# A nanobody against Vibrio CO weal-nitrogenase

The target is CO weal-nitrogenase from Vibrio, possibly one domain of it: MGSVDYRTSSLFEKNEYQDRDKEQNEEMLDRIISHIDKGGANAFWEQFKQKAEQMRANQGHIPDAQYLLHSNVYYIRDFLEAHNDQQGLDLLDKLESDCF

The starting binder is a 120-residue nanobody: DVQLVESGGGLVQPGGSLRLSCAASGDTSGIQNMGWYRQAPGKQRELVATIFDNGGTYYADSVKGRFTISRDNAKNTVYLQMNSLRPEDTAVYYCNAHAMLDEGDQYDYWGQGTLVTVSS

Structure prediction before any mutation:
Amino acid sequence: MGSVDYRTSSLFEKNEYQDRDKEQNEEMLDRIISHIDKGGANAFWEQFKQKAEQMRANQGHIPDAQYLLHSNVYYIRDFLEAHNDQQGLDLLDKLESDCF
Amino acid sequence: DVQLVESGGGLVQPGGSLRLSCAASGDTSGIQNMGWYRQAPGKQRELVATIFDNGGTYYADSVKGRFTISRDNAKNTVYLQMNSLRPEDTAVYYCNAHAMLDEGDQYDYWGQGTLVTVSS
């Protein structure tokens, strides 16, 4: 049974949570963009995709995926429902609980 | 349309505190979130803090633990409490409101900015 270094354990837990949250927010963003690319986009979702592209290029005013998703959570939920994307809805619920 | 008016900027010594205010007026019903950005000379405008419709908050890493954003919905006013100020916090601070328009279009409203100077 291994011992846990207090200093190392604390730093490890913090980094693991940050990496997990970032990964899940990026996963949701990719999922939404996939739906947009398959068609049915409107002015809102075209702007959303453009903002995501700018954010990933370190351009514009949006710092990361969590910010973009949080500011649009109501519209994202409606979008996932319209696409019958239950896995997406489950992930959104988790993001709202953990990050939003 | 939405109008944003910032106040509370000024000159303060390192380690000091300031409280910025941003009052929103006009058709505020479409606002989804409000926040603060800052721009130092020769640098790009950067996010400082945001408060979302659901009450959650977002902070830039550089201000976490020192700055606190809050909202008074009755006054349509957002505050930024800035503690333990450092020279690198010197910037013009802009209030931002992100709004949903007709047909799902989005728009960002900006205030005129208020100068914060942190210097000995």
């Amino acid at each position: 049974m291994g011992s846990v270094d207090y200093r190392t354990s604390s730093l490890f837990e913090k980094n693991e949570y940050q990496d997990r949250d970032k990964e899940q927010n990026e996963e949701m963003l990719d999922r939404i963009i996939s739906h947009i690319d398959k068609g049915g986009a409107n002015a809102f979702w075209e702007q959303f995709k453009q903002k995501a592209e700018q954010m990933r290029a370190n351009q514009g005013h949006i710092p990361d995926a969590q910010y973009l998703l949080h500011s649009n959570v109501y519209y994202i939920r409606d979008f996932l429902e319209a696409h019958n994307d239950q896995q997406g809805l489950d992930l959104l619920d988790k993001l709202e609980s953990d990050c939003f | 349309d939405v109008q944003l008016v910032e106040s509370g900027g000024g000159l303060v010594q390192p380690g000091g505190s300031l409280r910025l205010s941003c009052a929103a007026s006009g058709d505020t019903s479409g606002i989804q979130n409000m926040g603060w950005y800052r721009q130092a000379p020769g640098k790009q405008r950067e996010l400082v803090a945001t408060i979302f419709d659901n009450g959650g908050t977002y902070y830039a890493d550089s201000v976490k633990g020192r700055f606190t954003i809050s909202r008074d919905n009755a006054k349509n006013t957002v505050y930024l409490q800035m503690n333990s100020l450092r020279p690198e916090d010197t910037a013009v601070y802009y209030c931002n409101a992100h709004a949903m328009l007709d047909e799902g279009d989005q728009y960002d409203y900006w205030g005129q900015g208020t100068l914060v100077t942190v210097s000995s």

The target site is mostly helical, with Ala43, Phe44, Gln47 and Lys51 in one stretch and Gln66, Tyr67 and His70 through Tyr75 in another. A loop adds His61, Pro63 and Asp64. Numbering is sequential along each chain, not by an antibody scheme.

All structures and binding effects here come from computation rather than experiment. Each round edits the reference, the best binder so far, beginning with a starting design that cannot be reliably placed on the target.

## CDR2 and its neighboring loops

Round 1 tests F52L in CDR2, and predicted binding is worse than the reference's. Neither design has a dependable pose, so contacts cannot explain the cost of replacing the ring.

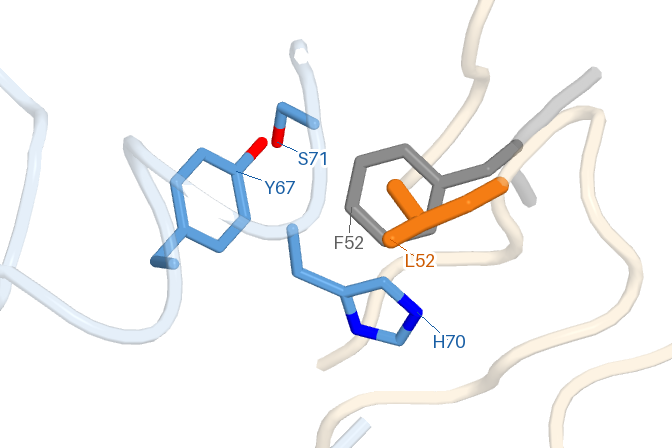
F52L near target Tyr67, His70 and Ser71, with the old side chain gray, the new one orange and target residues blue. These views use one predicted model apiece and draw its polar contacts as dashes; the text goes by what most predictions agree on, which may be fewer bonds.

Under N54D/D105E, round 2, predicted binding is better, and this becomes the reference. A pose emerges in which binder Asp54 rests against target His70 and hydrogen-bonds to it, a natural pairing for a carboxylate. Glu105 in CDR3 finds no lasting partner. Asp54 offers the more obvious explanation, but neither edit is tested alone.

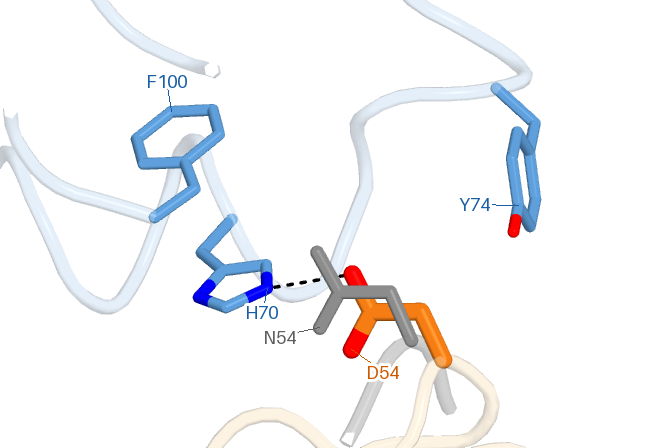
N54D with target His70, Tyr74 and Phe100.

Round 3's T28I variant is predicted to engage the target about as strongly as the reference does. Neither threonine nor isoleucine makes sustained contact from this CDR1 position, so the added hydrophobicity presumably goes unused. Thr28 stays.

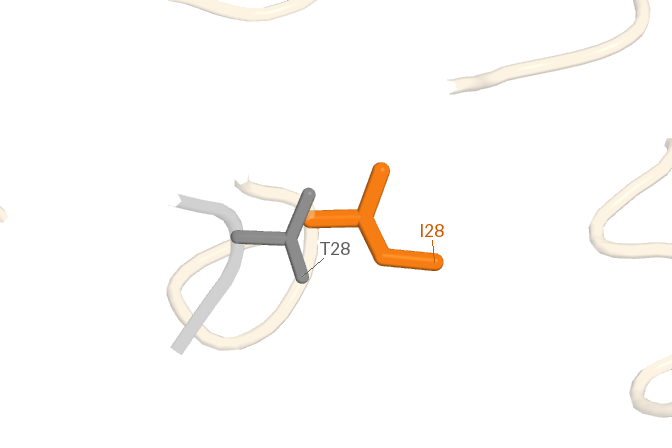
T28I, with no target residue near enough to draw.

## Position 52 and the CDR3 loop

Grafting F52L/G104L onto the reference in round 4 greatly loosens its predicted grip. Binder Phe52 lies against target Tyr67, His70 and Ser71, while Gly104 only grazes target Phe44 and Gln47. The variant has no reliable pose. Round 1 casts suspicion on Leu52, though replacing a flexible glycine may also hurt.

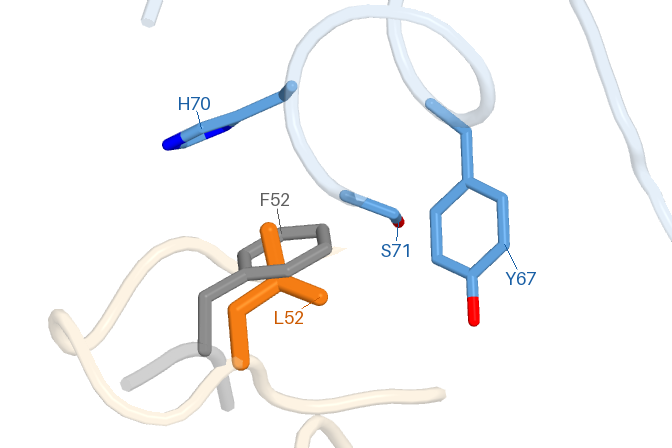
F52L with target Tyr67, His70 and Ser71.

Round 5 compares F52T/D108L with the reference, and the prediction is far worse. Threonine offers much less surface than the phenyl ring, and leucine's side chain cannot replace binder Asp108's hydrogen bond to target His61. Either change could explain why the pose becomes uncertain.

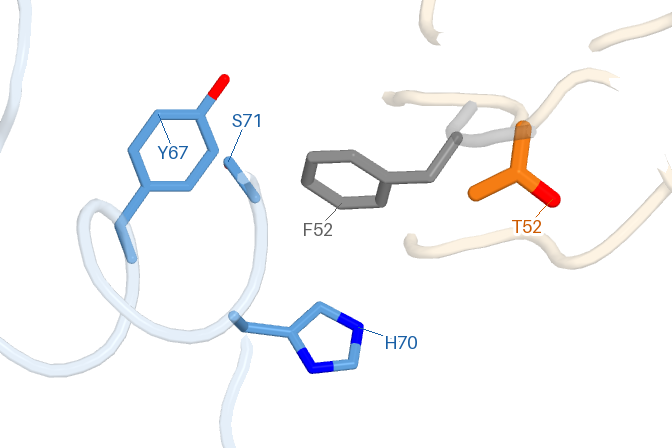
F52T with target Tyr67, His70 and Ser71.

Under F52N/D108N, round 6, predicted binding is far worse, again without a trustworthy pose. Asn108 could in principle still hydrogen-bond to target His61, so suspicion leans toward the lost ring, although the lost charge could also matter. Phe52 and Asp108 stay.

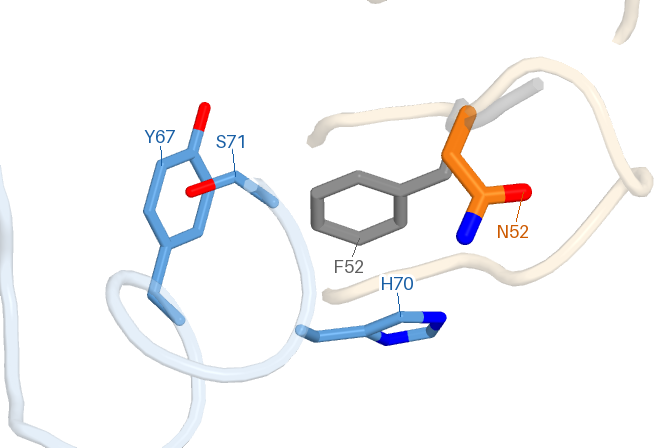
F52N overlaid on the earlier design's pose, with target Tyr67, His70 and Ser71.

## CDR1 and CDR3 around target Ser71

Round 7's N33H/A99V/M100E variant is predicted to engage the target far more strongly, and it becomes the reference. Where binder Asn33 only brushed target Tyr67 and Ser71, histidine sits against both and hydrogen-bonds to Ser71. Val99, like alanine, makes no lasting contact.

Binder Glu100 gives up methionine's packing against target Phe44 but stays against Tyr75 and hydrogen-bonds to it. Binder Gln106 also gains a hydrogen bond to target Asn72. The fit plausibly tightens in several places, but no single edit can take the credit.

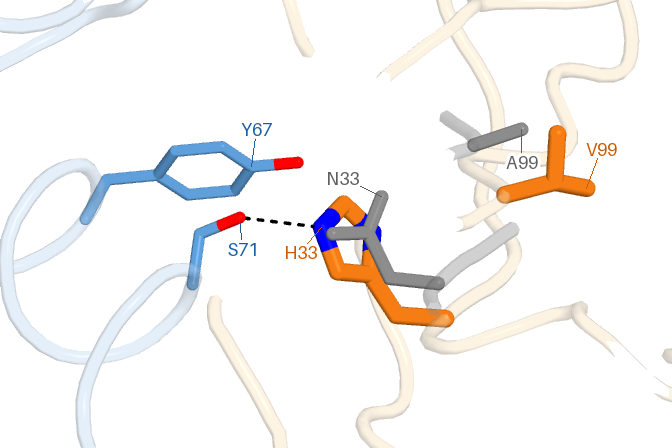
N33H and A99V with target Tyr67 and Ser71.

Grafting H98N onto the reference in round 8 improves its predicted grip, and the edit is kept. Histidine skimmed target Ser71, and asparagine merely skims Lys51. Elsewhere, binder Glu105 settles against target Ala43 and Gln106 gains a backbone hydrogen bond with target Gln47, while His33 loses its bond to Ser71. The benefit seems indirect, perhaps a reseating of CDR3.

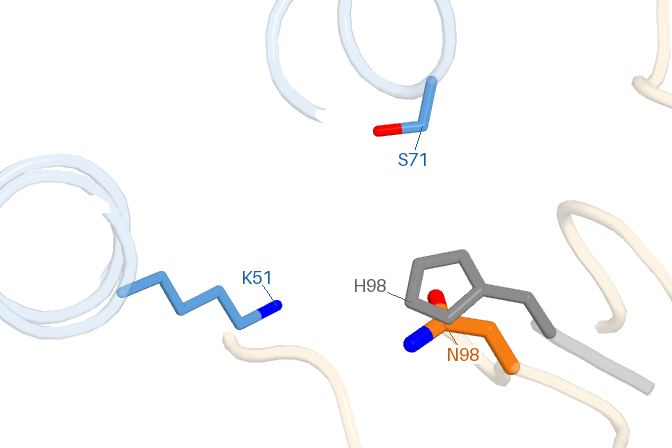
H98N with target Lys51 and Ser71.

## The surface around target Tyr67

Round 9 sets T50S/Y58W against the reference, and predicted binding is far worse. Ser50 preserves threonine's packing and hydrogen bond with target Tyr67. Trp58 still meets target Pro63 and Tyr67 and hydrogen-bonds to Asp64, but loses tyrosine's packing against Asp64. Binder His33 gains a bond to Tyr67 and Glu100 gains packing against target Tyr75, while Glu105 leaves Ala43. These modest shifts hardly explain so large a drop.

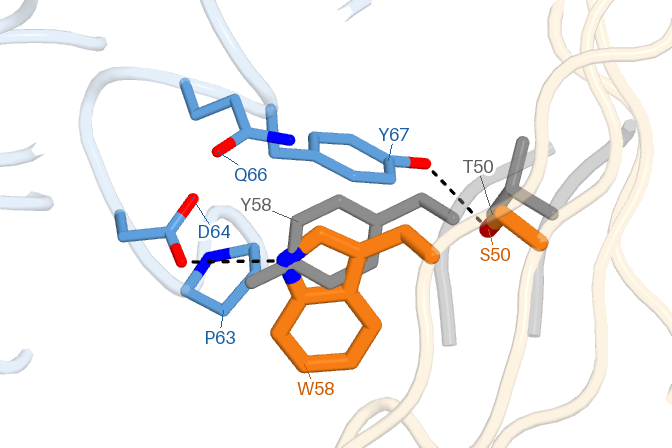
Y58W and T50S with target Pro63, Asp64, Gln66 and Tyr67.

Under F52Q/Q106N, round 10, predicted binding is far worse and no convincing pose remains. Besides the ring at 52, this alters binder Gln106, which hydrogen-bonds to target Lys51 and Asn72 and, through backbone, to Gln47. The shorter asparagine may not reach as far, but the effects cannot be separated.

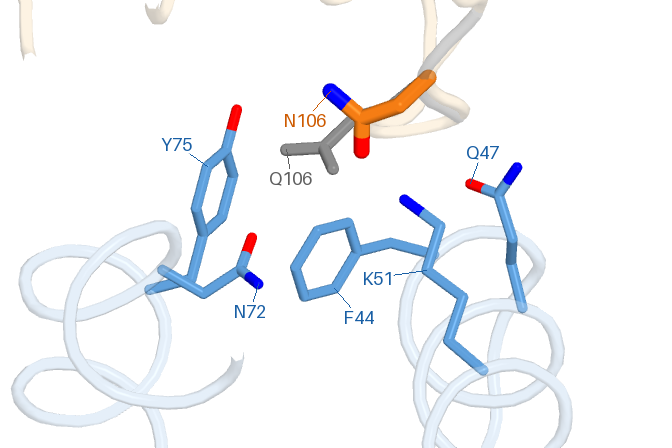
Q106N overlaid on the earlier design's pose, with target Phe44, Gln47, Lys51, Asn72 and Tyr75.

Round 11's Y58W variant is predicted to engage the target far less strongly than the reference does. Tryptophan stays against target Pro63 and Tyr67 but loses both packing and hydrogen bonding with Asp64. Framework Tyr37 also loses its bond to the target's His61 backbone. Y58W alone could therefore account for round 9, perhaps because the bulkier indole fits poorly beside the target loop.

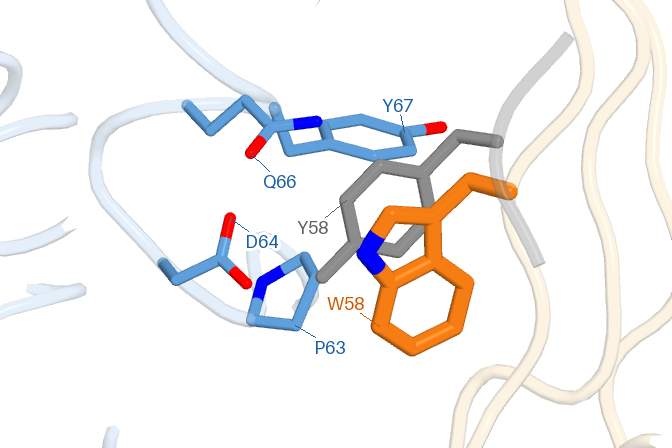
Y58W with target Pro63, Asp64, Gln66 and Tyr67.

Grafting Y58T/E100D/G104V onto the reference in round 12 greatly weakens its predicted grip. Thr58 loses target Pro63 and Asp64 and scarcely reaches Tyr67. Asp100 keeps the bond to target Tyr75 and lies against it, while Val104 only grazes Ala43, Phe44 and Gln47.

Binder His33, Tyr37 and Asp108 gain hydrogen bonds, but Thr50 loses its bond to Tyr67 and Glu105 leaves Ala43. The missing ring at 58 is a plausible cause, though not an isolated one.

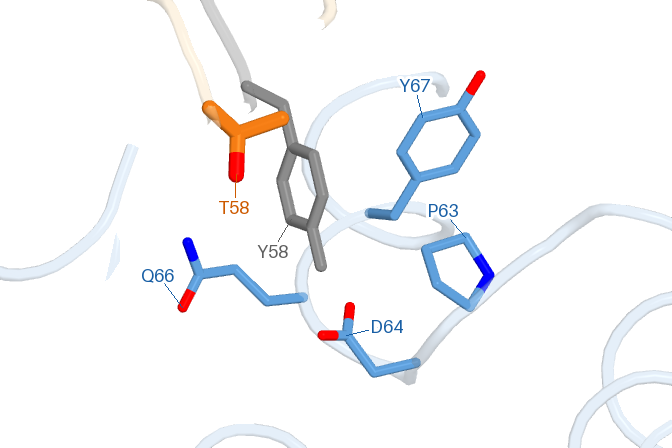
Y58T with target Pro63, Asp64, Gln66 and Tyr67.

Round 13 tries T50R/F52L/Y58R, which the prediction puts far below the reference. All three original residues contact target Tyr67. Removing both rings and adding long, charged side chains probably dismantles that patch, and the variant cannot be placed with confidence.

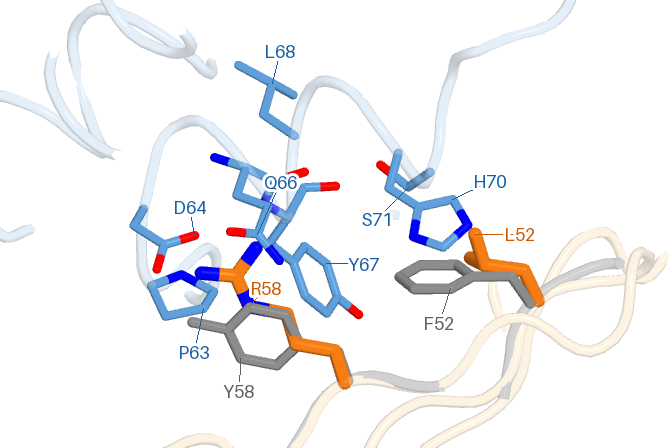
Y58R and F52L overlaid on the earlier design's pose, with target residues including Pro63, Asp64, Tyr67, His70 and Ser71.

## CDR3 and CDR2 along the helices

Under E100M/E103S, round 14, predicted binding is better, making this the reference. Restored Met100 exchanges glutamate's hydrogen bond for packing against target Phe44 and Tyr75, and binder Gln32 now hydrogen-bonds to Tyr75. Ser103, like glutamate, only brushes target Ala43. Methionine plausibly suits these aromatic neighbors, suggesting that round 7 gained despite M100E, though removing Glu103's charge may also help.

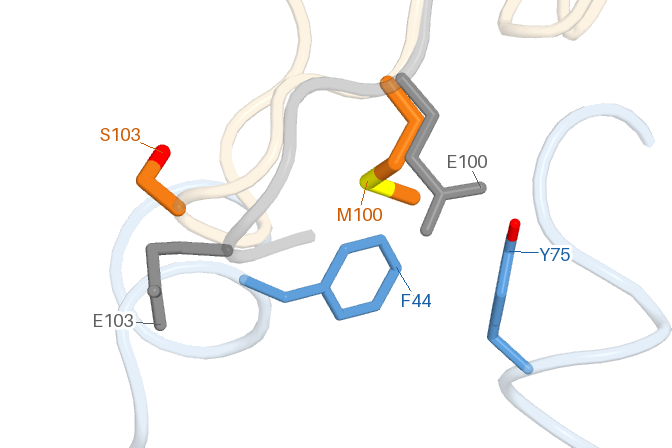
E100M and E103S with target Phe44 and Tyr75.

Round 15's F52W variant is predicted to engage the target far less strongly than the reference does. Tryptophan retains phenylalanine's contacts with target Tyr67, His70 and Ser71 and even adds a hydrogen bond to Ser71, so contacts do not explain the loss. With smaller and polar replacements also faring poorly, the site seems to favor phenylalanine's particular size and shape.

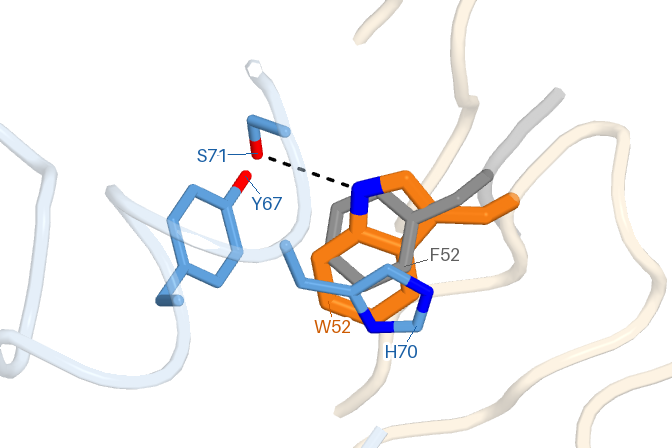
F52W with target Tyr67, His70 and Ser71.

Grafting T50R/N98L onto the reference in round 16 sharply loosens its predicted grip. Arg50 keeps threonine's packing and hydrogen bond with target Tyr67, and Leu98, like asparagine, just grazes Lys51. Binder His33 and Tyr37 even gain bonds, to the Ser71 backbone and Tyr67 respectively. The contacts leave this unexplained, though crowding by arginine is one possibility.

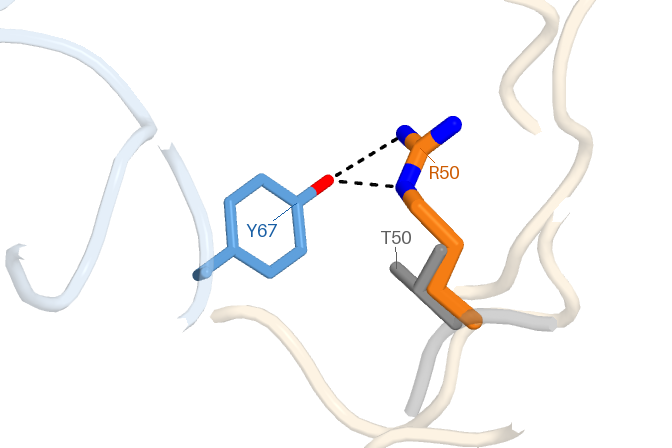
T50R with target Tyr67.

Round 17 compares E105Y with the reference, and predicted binding is about equivalent. Glutamate lies against target Ala43 and Gln47, whereas tyrosine meets only Gln47. Neither the charge nor the Ala43 contact appears essential, and Glu105 stays.

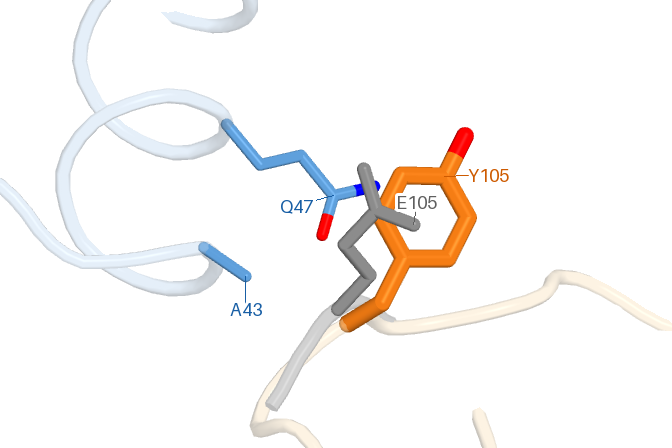
E105Y with target Ala43 and Gln47.

Under Y58L/N98P/E105Q, round 18, predicted binding is worse. Leu58 keeps target Tyr67 but loses Pro63 and Asp64. Pro98 has no lasting contact, and Gln105 preserves glutamate's packing. Binder Thr50 loses its bond to Tyr67, while His33 and Tyr37 gain bonds there and Asp54 settles against target His70. Lost loop contacts may explain the decline, but proline could also reshape CDR3.

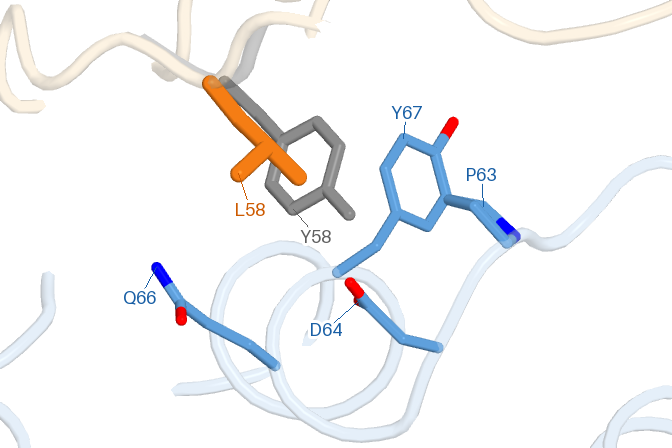
Y58L with target Pro63, Asp64, Gln66 and Tyr67.

## The whole interface

The best design comes from round 14 and carries N33H/N54D/H98N/A99V/E103S/D105E, with Met100 back in place. Its modelled interface is confident, and its predicted binding is far better than the starting design's.

Its sequence is: DVQLVESGGGLVQPGGSLRLSCAASGDTSGIQHMGWYRQAPGKQRELVATIFDDGGTYYADSVKGRFTISRDNAKNTVYLQMNSLRPEDTAVYYCNANVMLDSGEQYDYWGQGTLVTVSS

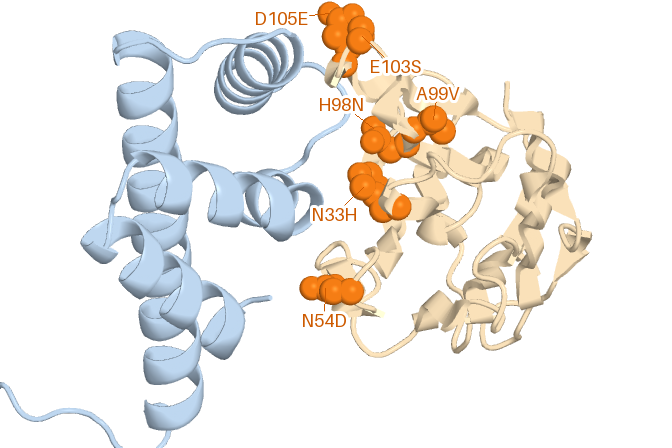
The final complex, with the target pale blue, the binder pale orange and side chains that differ from the start as orange spheres.

The predictions favor a binder that surrounds target Tyr67 with closely fitting side chains. They prefer phenylalanine at 52, which also meets target His70 and Ser71, and tyrosine at 58, which covers Pro63 and hydrogen-bonds to Asp64. Small, polar Thr50 bonds to Tyr67 itself. Framework Leu47 lies against Pro63 and Tyr67, while Tyr37 and Trp110 meet target His61, though these three are never varied.

Around that core, the favored design pairs binder Asp54 with target His70, hydrophobic Met100 with Phe44 and Tyr75, and Gln32 with Tyr75. Binder Gln106 supplies hydrogen bonds to target Gln47, Lys51 and Asn72. Asparagine is preferred to histidine at 98, while the support for His33, Val99 and Ser103 comes only from combined edits. Positions 28 and 105 tolerate the isolated substitutions tried.

The predictions argue against replacing Phe52 or Tyr58, even with tryptophan, and more tentatively against arginine at 50. On this target, an extra hydrogen bond or a larger ring does not by itself mean better predicted binding.